The binder covered a surface formed by several helices and a loop at the amino terminus of its target, a putative pterin-4-alpha-carbinolamine dehydratase from bacteria. Leucine, valine and alanine lay there among charged side chains.

The target sequence was: MSAPDNHVLDQDELRAALERLDGWTLEGDRLRKRFELADFRAAIAFMVRVAFDAERLGHHPNWSNVYKTVDVEIWSHDLGGVSALCVELAQAMDDAAASSR

The binder, a nanobody, began as: EVQLVESGGGVVQPGGSLRLSCAASGFTFSKYFMSWVRQAPGKGPEWVSYISAYMDIKRYADSVKGRFTISRDNSKNTLYLQMNSLRPEDTALYYCAKPGEGDGEGVLDLSSQGTLVTVSS

Predicted complex (target, then binder):
Amino acid sequence: MSAPDNHVLDQDELRAALERLDGWTLEGDRLRKRFELADFRAAIAFMVRVAFDAERLGHHPNWSNVYKTVDVEIWSHDLGGVSALCVELAQAMDDAAASSR
Amino acid sequence: EVQLVESGGGVVQPGGSLRLSCAASGFTFSKYFMSWVRQAPGKGPEWVSYISAYMDIKRYADSVKGRFTISRDNSKNTLYLQMNSLRPEDTALYYCAKPGEGDGEGVLDLSSQGTLVTVSS
């Protein structure tokens, strides 16, 4: 039995998701957010924590780290847009950042 | 160990309603997409519905849209399926399912016993 389909969200679903998410923007067909952590070690710890969430979800961010900053971009390559898994990963990242405070 | 225990099945007339429950243990329930799958007599498994872990995103098979509602209560580690306007073709053994982890897209494990729903006049 296959996993649930990962569909591109419609406008209403995207709007609702963006209202629940903290500081994410939709740029083109991609979710973007810059996280500022306390220092480099906090940024790495955040990324490691998110890696567990990404593996559990089966969806991974396109991201980069410079010192305490983590820049994130999430979309579905296969679907060409923002899917259910994309917004789920975004929420997991917000949760990981909040617990780091 | 992962355990999923379904309940709430029974015999109902066409047009009736049932609410299925799935008690989960042995894993962090709140972090997983959860699904309902059904298997009618003599047929293969059919995916019915899922609910996402965080954003309350729900999807349904076309055959049940508008009649079934999936929900979850993470504080009780419980998944639900509200089934309204039941039809004879909804007769099946209903399972809840958790996706696996790793490289593949989540493969559903149907190791639970399920709960039987019979819709007949």

All structures and shifts in binding were computed by a model that judged predicted interfaces, and none was measured. Numbering ran sequentially along each chain, without an antibody scheme. Every change was made in the binder, on the best design so far, called the parent sequence.

The first trial, Ile57Ser, left the binder less likely to bind, by the model. In the nanobody's second loop, isoleucine had rested against the target's Leu9 and Ala84. The variant could not be placed reliably, but a small, polar serine probably covered that greasy patch poorly.

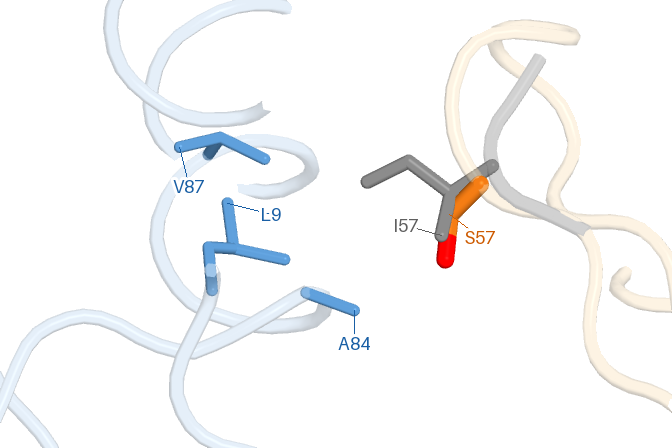
Ile57Ser is overlaid on the parent's pose near target Leu9, Ala84 and Val87, with the old side chain gray, the new one orange and target residues blue. Throughout, dashed lines are the polar contacts of just the one model drawn; some don't hold up in repeat predictions, and the text doesn't count them.

Met55Tyr, in the same loop, also lowered the predicted chance of binding. Methionine had nestled among the target's Ala17, Arg20, Leu21, Val87, Glu88 and Gln91. No dependable pose emerged for tyrosine, whose hydroxyl may have been too polar, or reached too far, for this pocket.

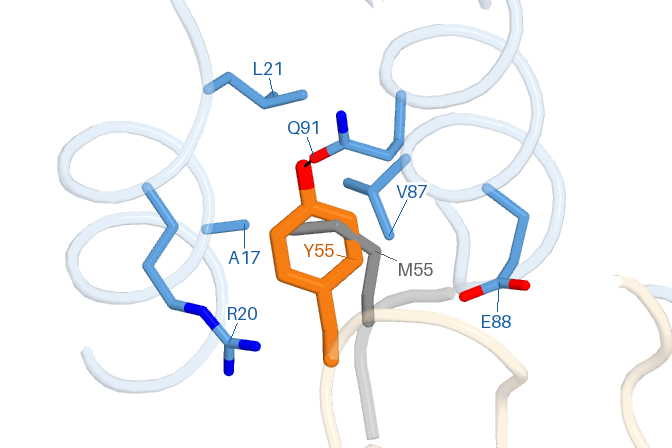
Met55Tyr is shown among target Ala17, Arg20, Leu21 and Val87.

Trial three paired Tyr50Arg with Ser52Gln, and the model judged binding less likely. Tyrosine had leaned on the target's Pro4, while serine had hydrogen-bonded to its Glu88. A new charge or a longer side chain could have upset these contacts, though the variant's placement was too uncertain to tell.

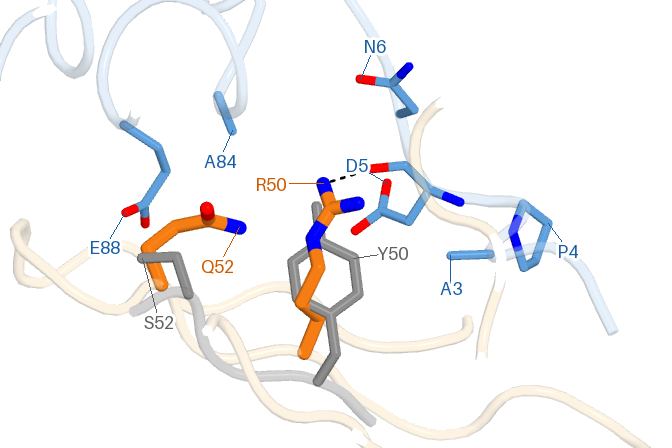
Tyr50Arg and Ser52Gln appear with target Pro4, Asn6, Ala84 and Glu88.

Tyr32Gln, Ala53Ser, Ile57Arg and Gly106Leu together made predicted binding less likely. In order, the old residues had met the target's Arg56, Glu88, the Leu9 patch and the backbone of Ala3. Putting a charge on the nonpolar patch was one plausible cost, but no trustworthy structure emerged and no change was isolated.

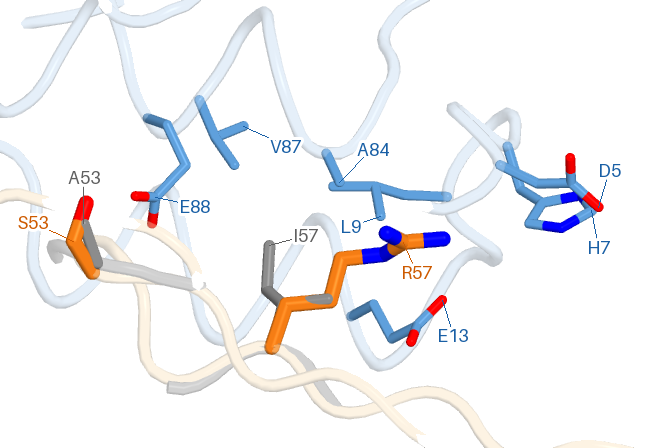
Ile57Arg and Ala53Ser are overlaid on the parent's pose near target Leu9, Ala84 and Glu88.

With Tyr32Asp, Tyr50Gly, Ser52Gly and Tyr54Ser, the binder was again less likely to bind, by the model. The tyrosines had covered target residues including Arg56, Pro4 and Gln91, and the serine had bonded to target Glu88. The pose was unresolved, perhaps because so much side chain had been removed at once.

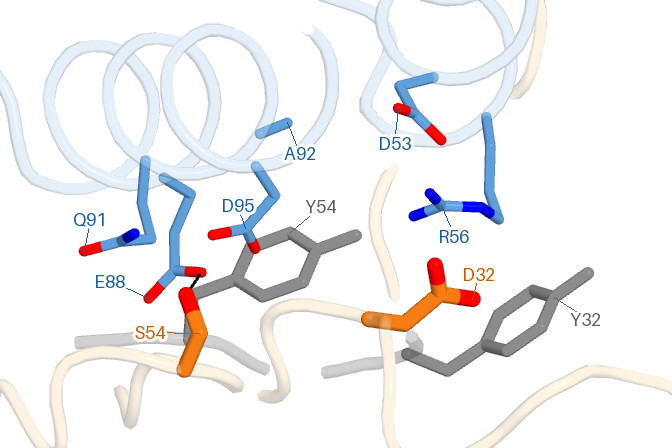
Tyr54Ser and Tyr32Asp are shown with target Arg56, Glu88 and Gln91.

Arg59Lys left the modelled likelihood of binding about the same. Like arginine, lysine lay against the target's His7 and formed a salt bridge with its Glu13, suggesting that either positive side chain served. Some contacts shifted elsewhere, and the starting design remained the parent sequence.

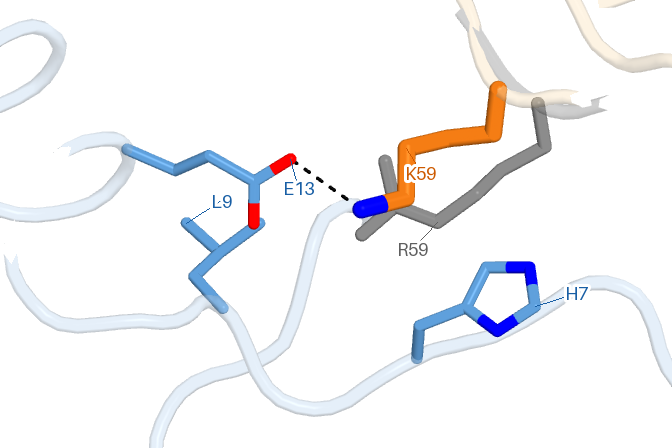
Arg59Lys appears beside target His7, Leu9 and Glu13.

Trial seven, Glu101Asp in the third loop, made the binder more likely to bind, by the model. Glutamate had pressed against the target's Arg56, whereas the shorter aspartate only grazed it and Glu55. Meanwhile, binder Phe33 reached target Ala84, and binder Pro45 reached target Met1. The shorter acid may have let the surfaces settle together, and it was carried forward.

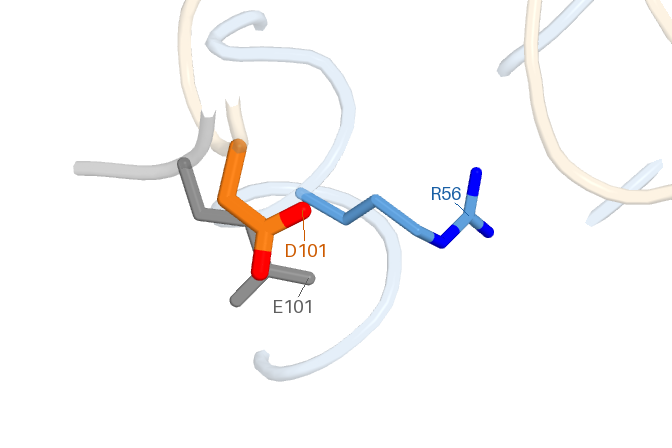
Glu101Asp is shown beside target Arg56.

Next came Tyr32Phe, Tyr50Gln, Asp56Thr and Gly102His, which the model found far less likely to bind. Binder Gly102 had made backbone hydrogen bonds with the target's Glu55 and Arg56, and binder Tyr32 had lain against that arginine, while the other replaced residues had made only glancing contact. Losing glycine's flexibility was a possible cause, but no reliable pose was available to check it.

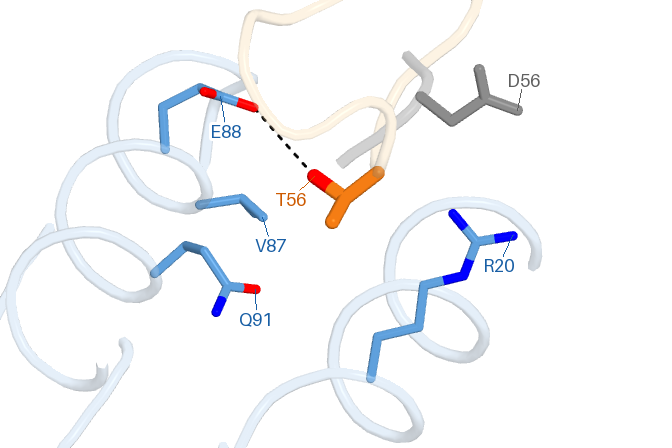
Asp56Thr appears with target Arg20, Val87, Glu88 and Gln91.

Met55Phe raised the predicted likelihood of binding and entered the parent sequence. Phenylalanine kept methionine's pocket contacts and its backbone hydrogen bond to target Glu88. Binder Trp47 and Tyr50 gained contacts with the target's amino-terminal loop, although binder Gly106 lost its bond there. The ring probably filled the pocket more snugly, which pointed to the hydroxyl as tyrosine's earlier difficulty.

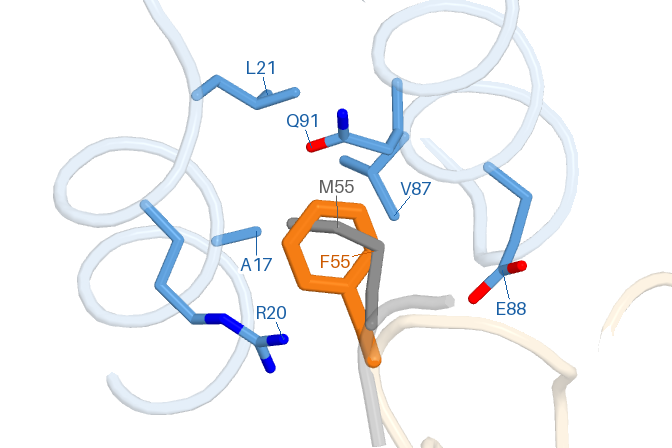
Met55Phe is shown among target Ala17, Arg20, Leu21 and Val87.

After Phe33Lys, in the first loop, binding was far less likely in the model. Phenylalanine had lain across the target's Ala84, Leu85 and Glu88, while lysine found no lasting partner, even with that acid nearby. This stretch of helix apparently needed a broad nonpolar face more than an opposite charge.

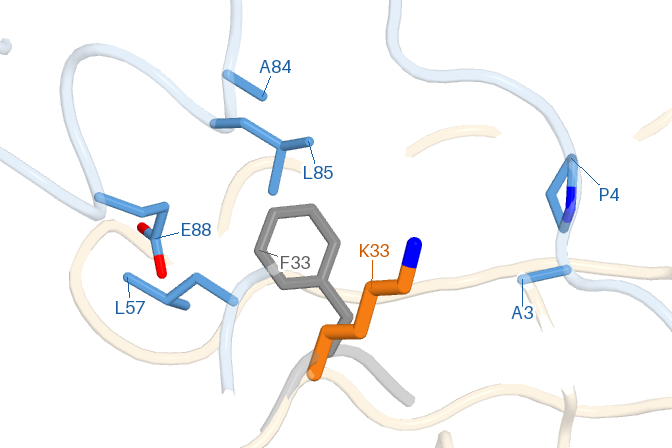
Phe33Lys appears with target Leu57, Ala84, Leu85 and Glu88.

Gly102Asp produced a design less likely to bind, by the model. Glycine's backbone hydrogen bond to target Glu55 gave way to a faint touch, and binder Asp101 came away from target Arg56. Aspartate may have restricted the loop's shape while bringing negative charge close to another acid.

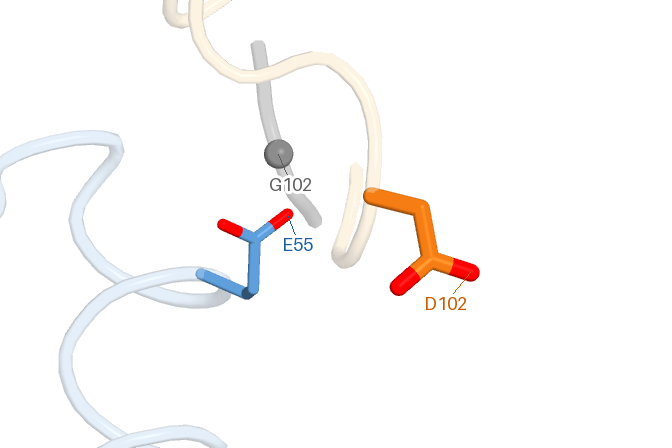
Gly102Asp is shown beside target Glu55.

Trial twelve combined Asp101Glu with Glu105Leu, and the predicted chance of binding was essentially unchanged. Either acid at binder position 101 rested on target Arg56. Leucine still touched target Asn6 but lost glutamate's hydrogen bond to it and the contact with target Leu85. Since aspartate had been favored earlier, leucine might have offset its reversal. Neither change was kept from this trial.

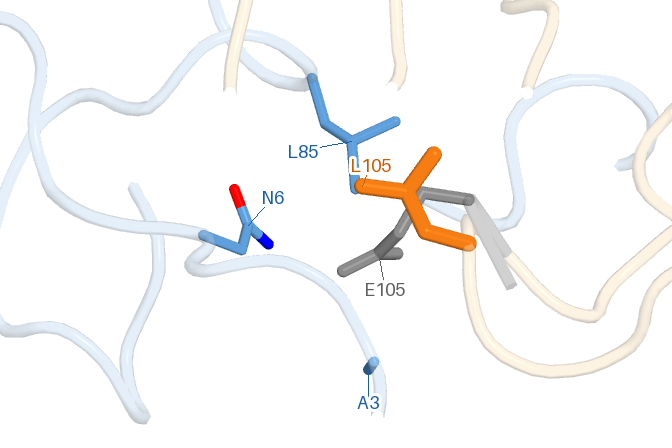
Glu105Leu appears with target Ala3, Asn6 and Leu85.

The model rated Lys31Glu with Tyr54Val less likely to bind. The new glutamate made a salt bridge to target Arg56, but valine, while keeping the backbone hydrogen bonds, lost tyrosine's packing against target Glu88. Contacts with the target's amino-terminal loop also thinned. Those losses seemed to outweigh an attractive charge pair, though neither change was tested alone.

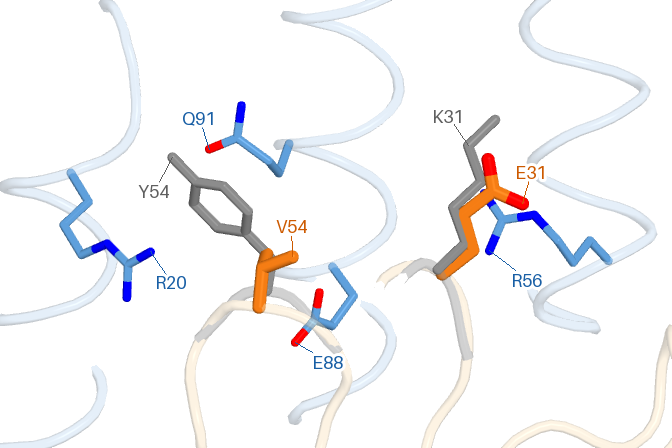
Tyr54Val and Lys31Glu are shown with target Arg20, Arg56, Glu88 and Gln91.

Ala53Arg, Tyr54Arg, Glu105Val and Gly106Thr made binding far less likely, by the model. The backbone at binder positions 53 and 54 had bonded to target Glu88, and binder Glu105 to target Asn6. Adjacent arginines might have crowded the site or repelled target Arg20, but the variant had no convincing placement to show this.

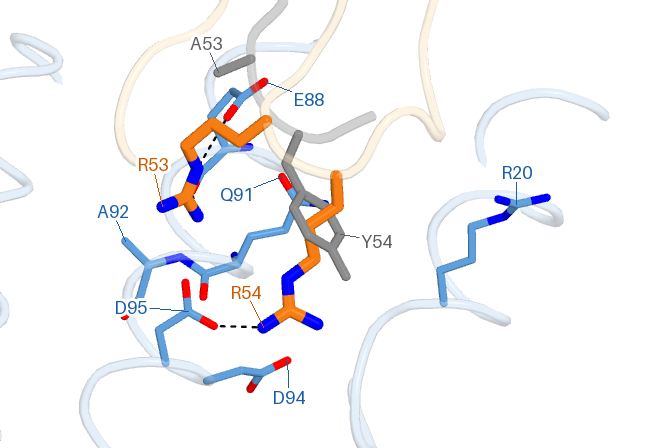
Tyr54Arg and Ala53Arg appear with target Arg20, Glu88, Gln91 and Asp95.

Ala53Pro with Glu105Leu gave a binder that the model considered more likely to bind, and both changes were kept. Proline, which has no backbone amide hydrogen, traded alanine's hydrogen bond to target Glu88 for packing against it. Leucine again touched target Asn6 without a hydrogen bond. The contacts did not explain the gain; proline may have steadied the second loop, but leucine could also have contributed.

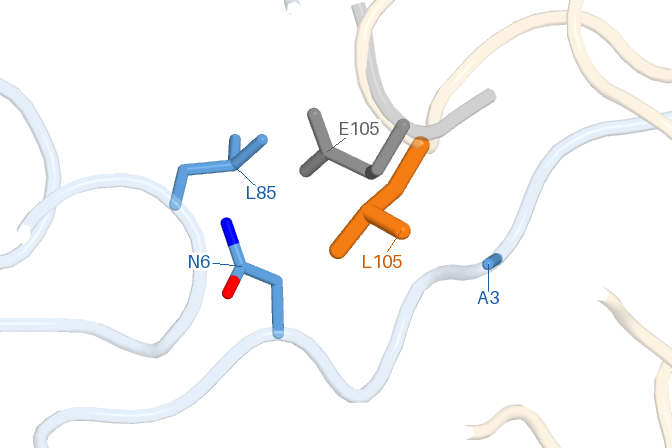
Glu105Leu is shown near target Ala3, Asn6 and Leu85.

Trial sixteen brought Tyr54Ser, Asp56Gly, Gly106Thr and Val107Glu, and predicted binding became more likely. Serine hydrogen-bonded to target Glu88 through its side chain, and to target Arg20 and Glu88 through its backbone. The glycine and threonine only brushed the target, and the glutamate had no stable contact. Binder Trp47 and Tyr50 gained packing at the target's amino terminus, while binder Leu105 left target Asn6. Serine's bonding was a plausible benefit, though it was not isolated and had not rescued trial five. All four changes joined the parent sequence.

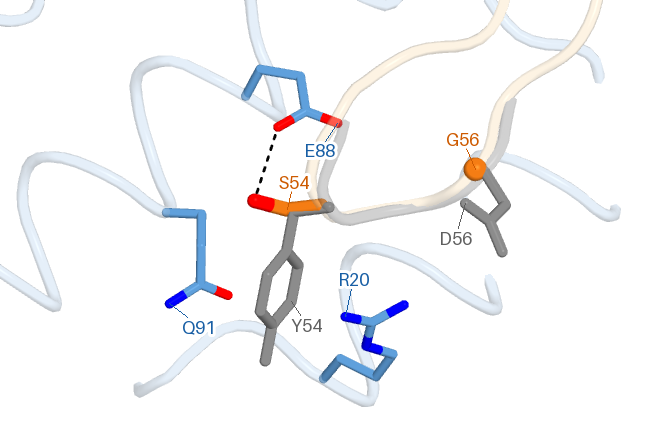
Tyr54Ser and Asp56Gly appear with target Arg20, Glu88 and Gln91.

Ser52Lys, Phe55Leu, Gly102Thr and Thr106Val left the design far less likely to bind, by the model. They replaced a hydroxyl bonded to target Glu88, the ring in the pocket, the glycine bonded to target Glu55 and a threonine that skimmed target Met1. No credible pose remained, possibly because several anchors were disturbed together.

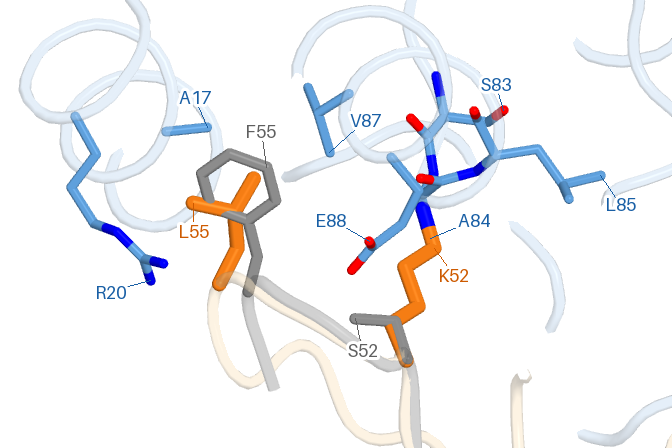
Phe55Leu and Ser52Lys are overlaid on the parent's pose near target Arg20, Val87 and Glu88.

With Tyr32Val, the modelled chance of binding fell sharply. Tyrosine had lain against target Arg56, whereas valine held no consistent contact, and binder Trp47 and Tyr50 lost packing at the target's amino terminus. A short, branched side chain presumably could not replace the flat ring alongside the arginine.

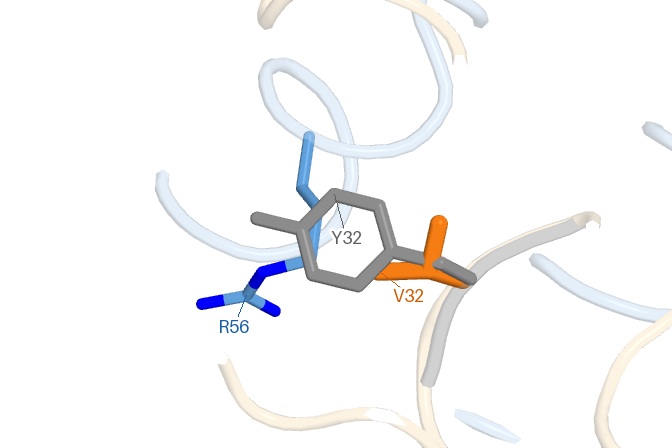
Tyr32Val is shown beside target Arg56.

Phe55Val was far less likely to bind, according to the model. Valine still met the target's Val87, Glu88 and Gln91 but no longer reached its Ala17, Arg20 and Leu21. The pocket seemed to need a side chain long enough to span both walls, as methionine and phenylalanine had.

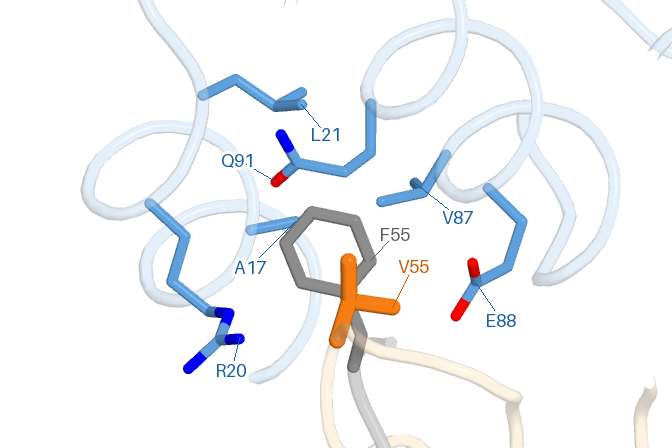
Phe55Val appears among target Ala17, Arg20, Leu21, Val87, Glu88 and Gln91.

The best design was therefore the one from trial sixteen, far more likely to bind than the start, by the model. It carried Ala53Pro, Tyr54Ser, Met55Phe, Asp56Gly, Glu101Asp, Glu105Leu, Gly106Thr and Val107Glu, and its interface was predicted with confidence.

Its sequence was: EVQLVESGGGVVQPGGSLRLSCAASGFTFSKYFMSWVRQAPGKGPEWVSYISPSFGIKRYADSVKGRFTISRDNSKNTLYLQMNSLRPEDTALYYCAKPGDGDGLTELDLSSQGTLVTVSS

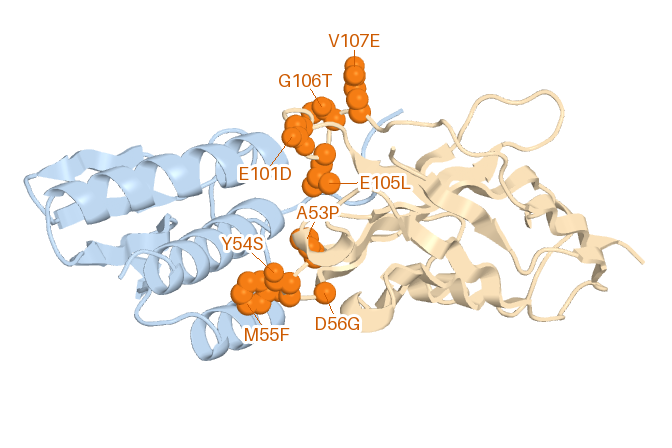
The whole final complex shows the target in pale blue, the binder in pale orange and the side chains that differ from the start as orange spheres.

Against this target, the predictions favored aromatic anchors on the binder: Phe55 spanning the pocket between target Leu21 and Val87, Phe33 over target Ala84 and Leu85, and Tyr32 against target Arg56. They also favored a nonpolar residue at binder position 57 and, at 101 and 102, a short acid followed by a glycine whose backbone met target Glu55.

Around these anchors, the preferred binder held target Glu88 with the compact Ser52, Pro53 and Ser54, although those positions were changed only in combinations. Its Trp47 and Tyr50 covered the target's amino-terminal loop, and either arginine or lysine at binder position 59 could pair with target Glu13.

The predictions argued against shrinking the binder's anchors, adding a hydroxyl to the ring at 55, placing serine at 57, or putting lysine at 33 or aspartate at 102. A new salt bridge was not enough when packing was lost alongside it, so the favored approach was to keep the nonpolar patches covered and fit short polar side chains around them.